Redesigning a nanobody against a BrnT family toxin

The target is a bacterial BrnT family toxin: METVFRWDQAKARSNLRRHGVTFEEAASVFRDTLSVTIGDPLHSAEEDRFVTIGRSSRNRTLVVVHLDIRDAIRIISARLAARRERREYEEGTP

The starting nanobody, numbered sequentially like the target, is: DVQLVESGGGLVQPGGSLRLSCAASESIRRFYSMAWYRQGPGEQRELVAVINAHGVTEYADSVKGRFTISRDNAKNMVYLLMSNLRPEDTAVYYCNRPRRRPWGQGTQVTVSS

Computed backbone of the complex, before any changes:
Amino acid sequence: METVFRWDQAKARSNLRRHGVTFEEAASVFRDTLSVTIGDPLHSAEEDRFVTIGRSSRNRTLVVVHLDIRDAIRIISARLAARRERREYEEGTP
Amino acid sequence: DVQLVESGGGLVQPGGSLRLSCAASESIRRFYSMAWYRQGPGEQRELVAVINAHGVTEYADSVKGRFTISRDNAKNMVYLLMSNLRPEDTAVYYCNRPRRRPWGQGTQVTVSS
């Protein structure tokens, strides 16, 4: 099973500069089977925009904004989760 | 707020197959990981398989290669296809969101000659 990721290279460079997160690391969040994906109500007028919160390959909790387009995920932005968001992601652990 | 109903269990001979079904509410399952757990007689409940909102799966080592988790968002269903069943797969099987309570009634799978 293979998920295809796409992004604008200029946005990826800007995101790394601003947030310290490569889009390659952001893509790894989608391999987290415990990640949570929700619709983004602030952008409801756009295509199906979503926010995914999960653990990256570098063991950091990220918040990734993305579009789901056919068989691909288009990454729009990615940042480290704030302390409260990270706690909420972790709260359901037995 | 989420209602989860398991079905599809039964008595099956070793080497046989079963497909378990989990009916879930529409409000969260497109966006959340869903999991199958099982609890054998006198045992602790264990995670069997997980599928996230994007179709990525993970399996317990004991079932890898034999079990397949899938989801059908249009029907609000999560499935567990169990193949090459063994007596040690005998258990009550539950579906749930990972790390969440309460548990449903589950569905009994019994593998016996």

The structures and binding effects described here may be plausible, but all are computed and none is measured.

Design 1. The starting nanobody, our first baseline, receives F31T and V56N. Its F31, in CDR1, packs against target I38 and forms a backbone hydrogen bond with target T37, while its V56, in CDR2, rests on target R31 and T33. The pair is less likely to bind, by the model. No reliable pose emerges. Both replacements trade a hydrophobic side chain for a polar one, which may weaken packing, but their effects cannot be separated.

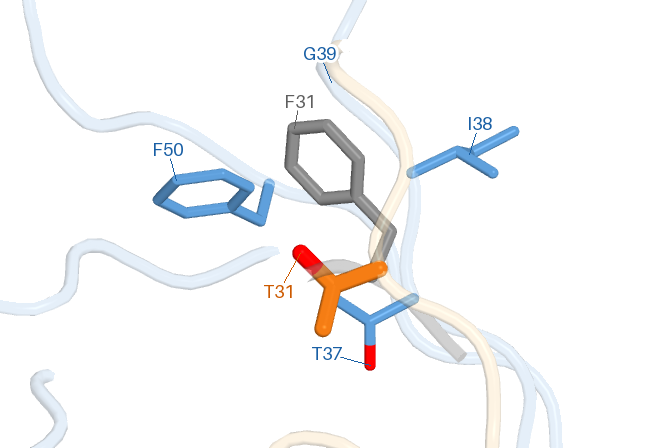
F31T beside target T37, I38, G39 and F50, with the old side chain gray, the new one orange and target residues blue. In every panel, a dashed line is a polar contact in that particular model; only those that persist from model to model count as bonds in the text.

Design 2. H54R replaces a CDR2 histidine that packs against target F30 and I73 and hydrogen-bonds to target T37. This is a poorer predicted binder, and its placement is uncertain. A compact ring that both packs and hydrogen-bonds probably suits this partly hydrophobic site better than a long, charged chain.

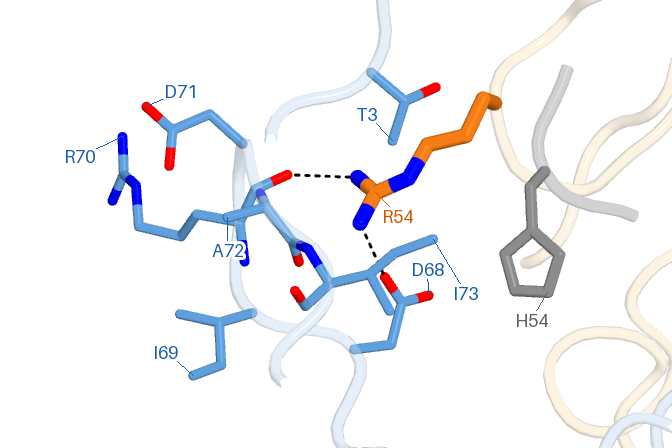
H54R with target D68, R70, D71 and I73.

Design 3. V50T in CDR2 accompanies P98L in CDR3. The original valine lies against target T33, and the proline against target L34. Together the replacements are computed to be unfavorable, leaving no convincing pose. Threonine adds polarity to a packing contact and leucine removes proline's backbone constraint, so either could be responsible.

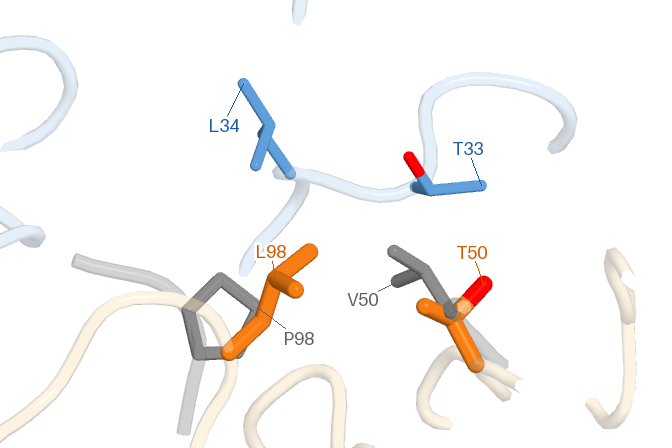
P98L and V50T with target T33 and L34.

Design 4. R30Y changes a CDR1 arginine that leans on target F50, and A53L enlarges a CDR2 alanine that only grazes target T37. The variant is predicted to bind more weakly. Without a dependable pose, crowding by the bulky new side chains is only a guess.

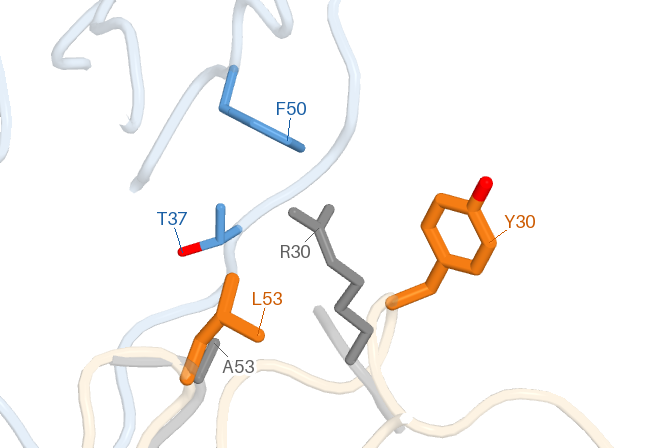
R30Y and A53L, laid onto the earlier design's pose, with target T37 and F50.

Design 5. A53D alters that same alanine at the edge of target T37, this time alone. By the model, binding becomes less likely, and the nanobody has no well-defined position. Aspartate brings charge as well as size. With leucine also appearing in a weaker design, this position may simply have little room.

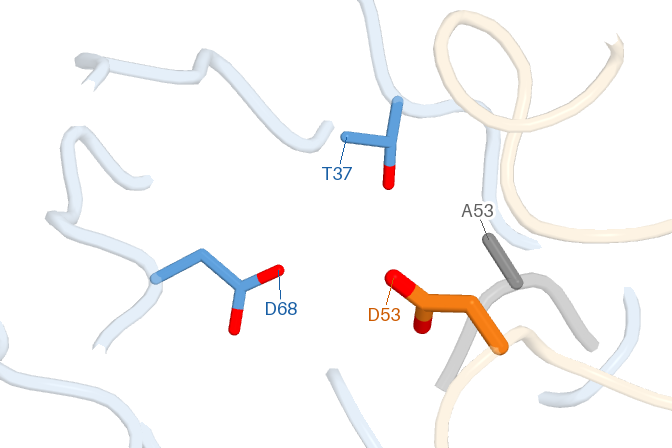
A53D with target T37 and D68.

Design 6. R30I replaces the arginine against target F50, while V56A trims the valine against target R31 and T33. The result is a better predicted binder and becomes the baseline. Binder I30 now packs on target I38, and A56 keeps the contact with target R31. Nearby, binder R29 gains a backbone hydrogen bond to target G39 and packs on P41, while binder S33 reaches target L34. Binder F31 loses its contact with target I38, and binder E58 its hydrogen bond to target T33. A hydrophobic isoleucine may seat CDR1 better along the target strand, though neither replacement can take sole credit.

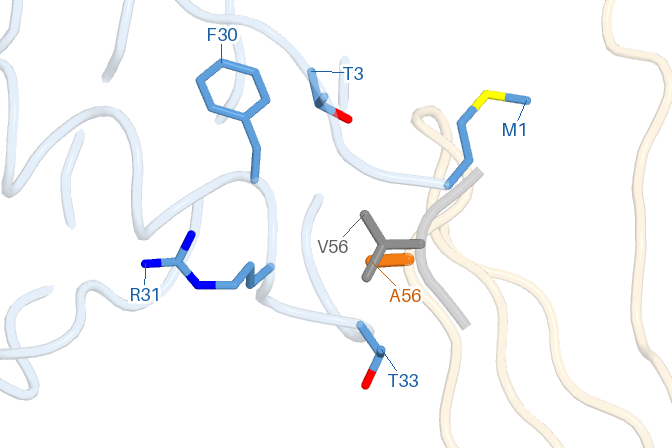
V56A with target F30, R31 and T33.

Design 7. S33F comes with R100S. Binder S33, in CDR1, hydrogen-bonds to the backbone of target T33 and S35 and touches L34, whereas R100, in CDR3, only brushes target E91, G92 and T93. Predicted binding is much weaker, with no trustworthy pose. A phenyl ring may be too large for a spot so close to the target backbone, although the lost arginine could also matter.

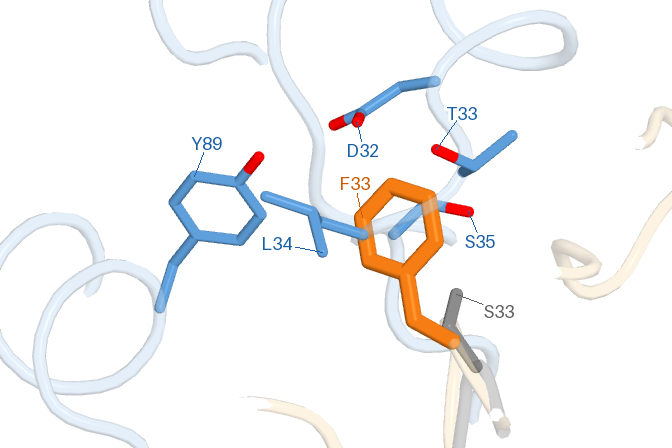
S33F, laid onto the earlier design's pose, with target D32, T33, L34, S35 and Y89.

Design 8. S33P alone replaces the serine bonded to the backbone of target T33 and S35. This design is far more likely to bind, by the model, and is the new baseline. Proline gives up those hydrogen bonds but still packs on target L34, and binder N52 gains a hydrogen bond to target S35. The ring probably holds CDR1 in a shape that fits this target loop, and that fit can be worth more than the bonds surrendered.

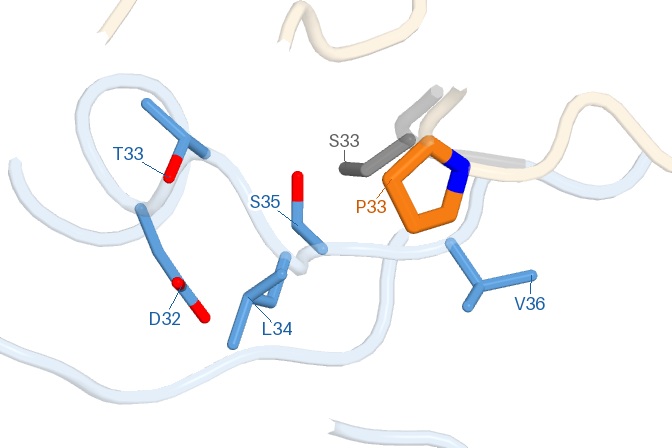
S33P with target residues D32 through V36.

Design 9. F31Y is paired with R101T. In this baseline, binder F31 packs on target T37 and shares a backbone hydrogen bond with it, while R101 in CDR3 has no lasting contact. Predicted binding is essentially unchanged, so the baseline stays. Tyrosine repeats both interactions and threonine stays clear of the target, which plausibly explains the tie.

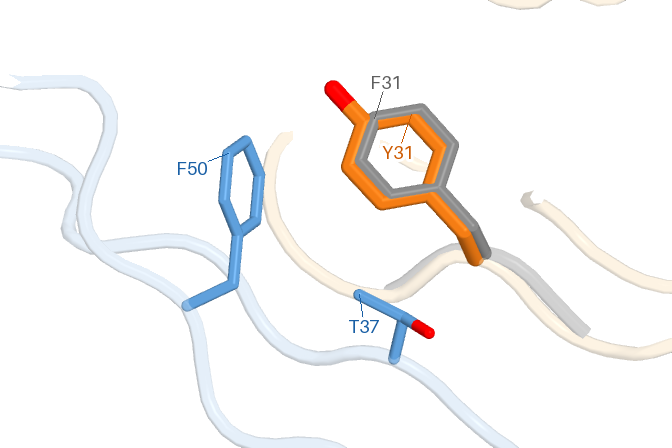
F31Y with target T37 and F50.

Design 10. R29V and P33N both fall in CDR1. Binder R29 pairs its backbone with target G39 and packs on P41, and binder P33 sits against target L34. The combination is computed to be strongly unfavorable, and no credible pose is found. Asparagine lacks proline's rigidity, and valine may be too short to lie against target P41, so both ends of this contact could suffer.

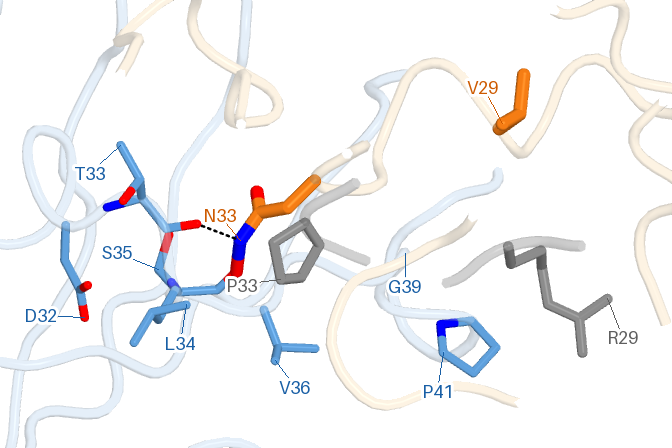
P33N and R29V with target T33, L34, S35, G39 and P41.

Design 11. A56G removes the methyl group from the residue that packs on target R31, and E58L replaces a glutamate in only light contact with target T33. This makes a much poorer predicted binder. Both new residues merely skim target T33, and position 56 no longer packs on target R31, although binder H54 gains a hydrogen bond to target T37. Lost packing and glycine's flexibility are possible causes, as is the loss of a polar group at 58.

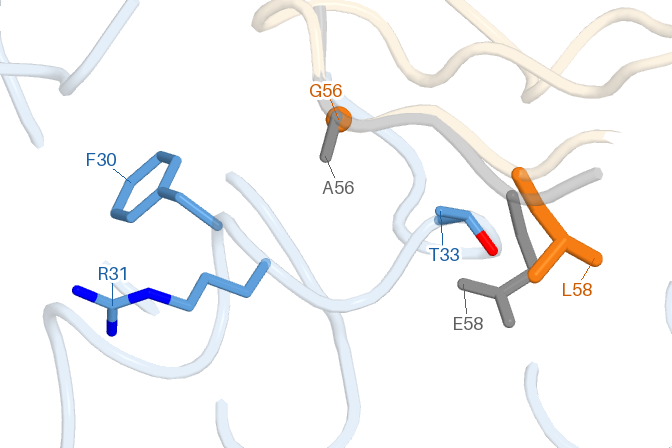
A56G and E58L with target F30, R31 and T33.

Design 12. I51D and T57R put charges at two CDR2 positions that scarcely meet target T33. The model makes binding far less likely and settles on no pose. Such faint contacts do not explain the drop. Position 51 usually points into a nanobody's core, where aspartate could disturb the support for CDR2.

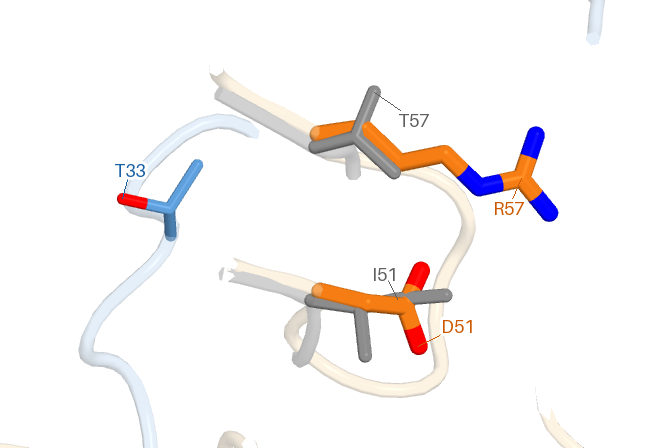
T57R and I51D with target T33.

Design 13. N52A replaces a CDR2 asparagine that hydrogen-bonds to target S35 and to the backbone of target F30 and D32, while packing on T33. The variant is predicted to bind far more weakly. Alanine keeps the packing but none of the hydrogen bonds. Since this is the only replacement, the asparagine's amide appears to be a central anchor, able to both donate and accept bonds where the target's helix gives way to a loop.

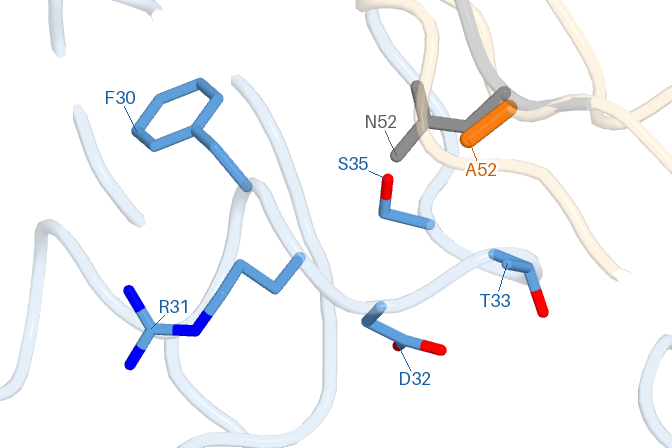
N52A with target F30, R31, D32, T33 and S35.

Design 14. F31Y now appears alone, on the residue that packs and pairs its backbone with target T37. The replacement is computed to be about neutral, and the baseline keeps phenylalanine. Both interactions persist, suggesting that the ring does the packing and the added hydroxyl contributes little.

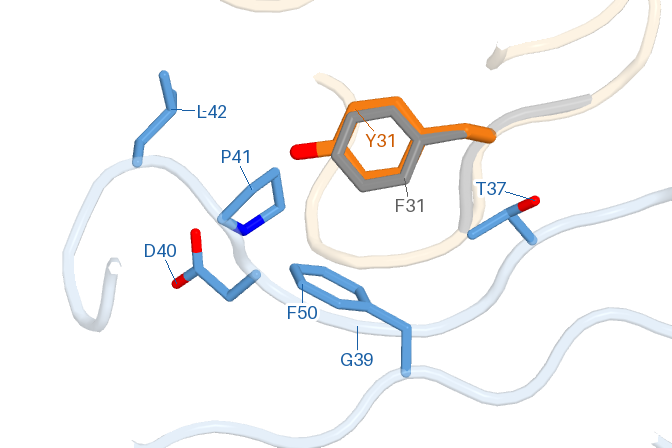
F31Y with target T37, G39, P41 and F50.

Design 15. V50Y puts an aromatic ring in place of the binder valine against target T33. The design is a far poorer predicted binder. Tyrosine packs on target L34 instead of T33, perhaps because it is too long for valine's space. Together with the threonine in design 3, this suggests a preference for a small, nonpolar side chain.

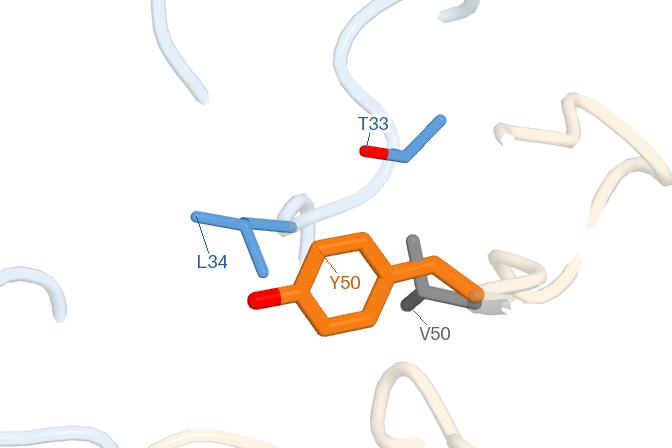
V50Y with target T33 and L34.

Design 16. F31W enlarges the ring against target T37, and A56V restores valine where alanine touches target R31. Binding is predicted to be weaker. Yet tryptophan keeps both interactions with target T37 and also reaches target F50, while valine still packs on target R31. The contacts offer no explanation, though either larger side chain might strain the fit.

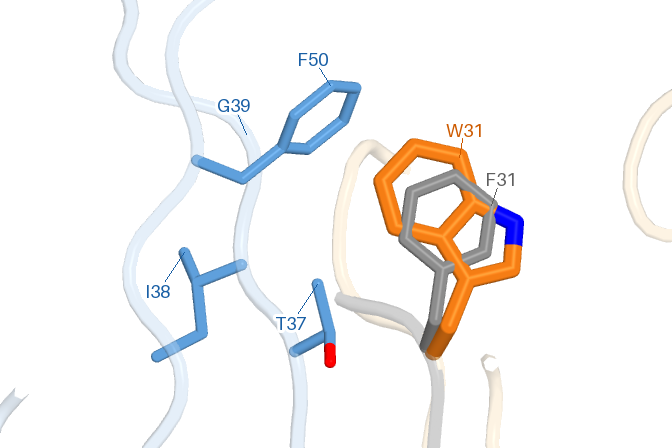
F31W with target T37, I38, G39 and F50.

Design 17. P33V replaces the proline against target L34, and I51T changes the isoleucine that lightly touches target T33. By the model, this pair is much less likely to bind, and its pose is unresolved. Valine is hydrophobic but cannot restrain the backbone as proline does, and threonine may pack less well within the nanobody. Either could account for the loss.

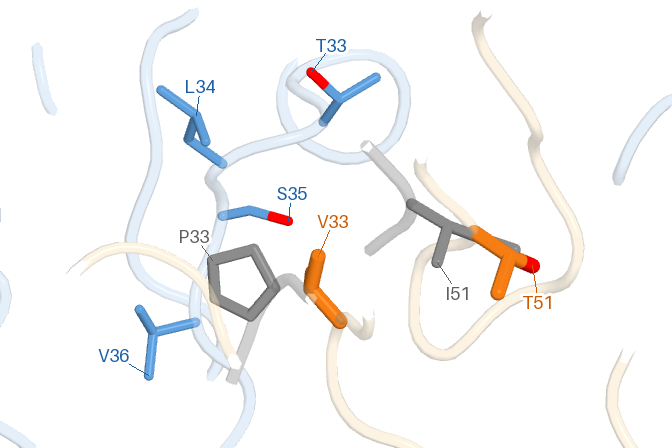
P33V and I51T with target T33, L34, S35 and V36.

Design 18. I30S and P33S place serines where the binder packs on target I38 and L34, respectively. The computed effect is very unfavorable. Binder S33 recovers its hydrogen bonds to the backbone of target T33 and S35, but S30 finds no stable partner. Binder R29 loses its hold on target G39 and P41, and binder N52 its bond to target S35. Design 8 already shows that serine trails proline at 33, and the missing isoleucine probably loosens CDR1 further.

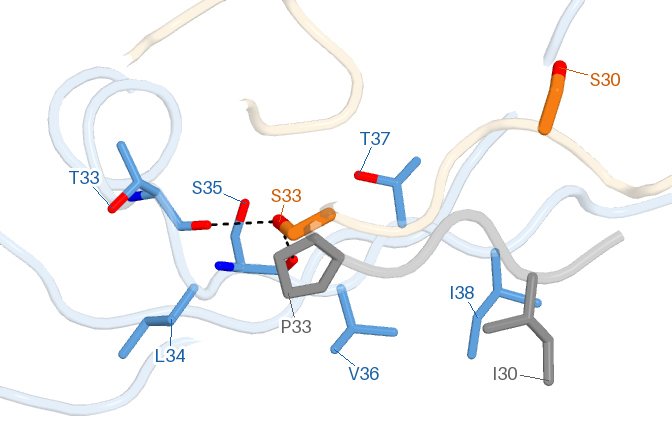
P33S and I30S with target T33, L34, S35, T37 and I38.

Design 19. I28S changes a CDR1 isoleucine with no persistent target contact, and T57A shortens a CDR2 threonine that just grazes target T33. The pair is predicted to bind more tightly and is carried forward. Serine still makes no regular contact, and alanine remains at the fringe of target T33. The contacts do not explain the gain, which may come indirectly from loop shape and cannot be assigned to either replacement.

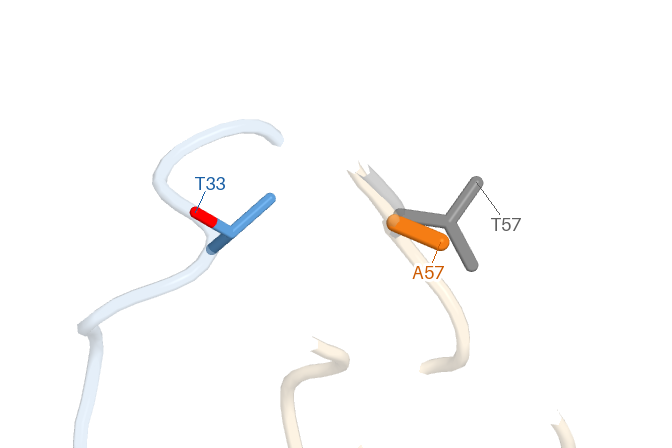
T57A with target T33.

Design 19 is the best overall. It carries I28S, R30I, S33P, V56A and T57A, and is a far better predicted binder than the starting nanobody, with a confidently modelled interface.

Its sequence is: DVQLVESGGGLVQPGGSLRLSCAASESSRIFYPMAWYRQGPGEQRELVAVINAHGAAEYADSVKGRFTISRDNAKNMVYLLMSNLRPEDTAVYYCNRPRRRPWGQGTQVTVSS

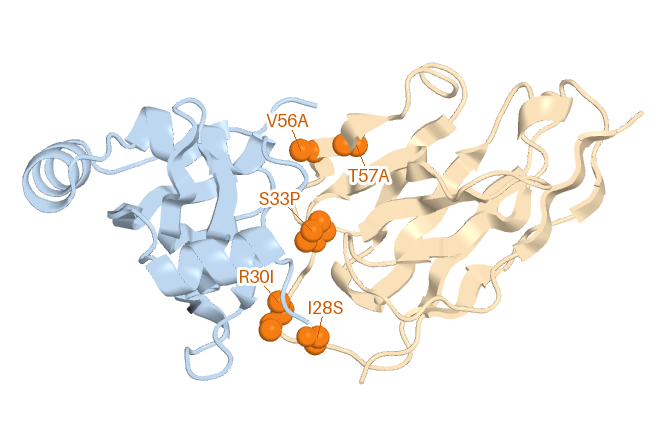
The whole final complex, with the target pale blue, the binder pale orange and side chains that differ from the start as orange spheres.

Against this target, the predictions favor a binder that follows the stretch from target F30 to P41, mainly with CDR1 and CDR2. In CDR1, binder R29 and F31 pair their backbones with target G39 and T37, and binder Y32 packs on target V36. Phenylalanine and tyrosine serve equally at 31, and the preferred designs have hydrophobic isoleucine at 30, against target I38. The clearest single gain comes from proline at 33, which meets target L34, as does P98 from CDR3.

In CDR2, the predictions favor asparagine at 52 for its hydrogen bonds to target F30, D32 and S35. They also favor histidine at 54, which in the final model packs on target F30, T37 and I73 and hydrogen-bonds to D68. Small nonpolar residues suit the neighboring sites: valine at 50 against target T33, alanine at 53, and alanine at 56 against target R31. Binder E58 adds a hydrogen bond to target T33.

The model disfavors tyrosine at 50, aspartate at 53, arginine at 54, and losing either P33 or N52. Polar residues at 51 and glycine at 56 also warrant caution, though they appear only in paired replacements. Throughout, a close fit to the target's loop and strand seems to matter more to predicted binding than added bulk.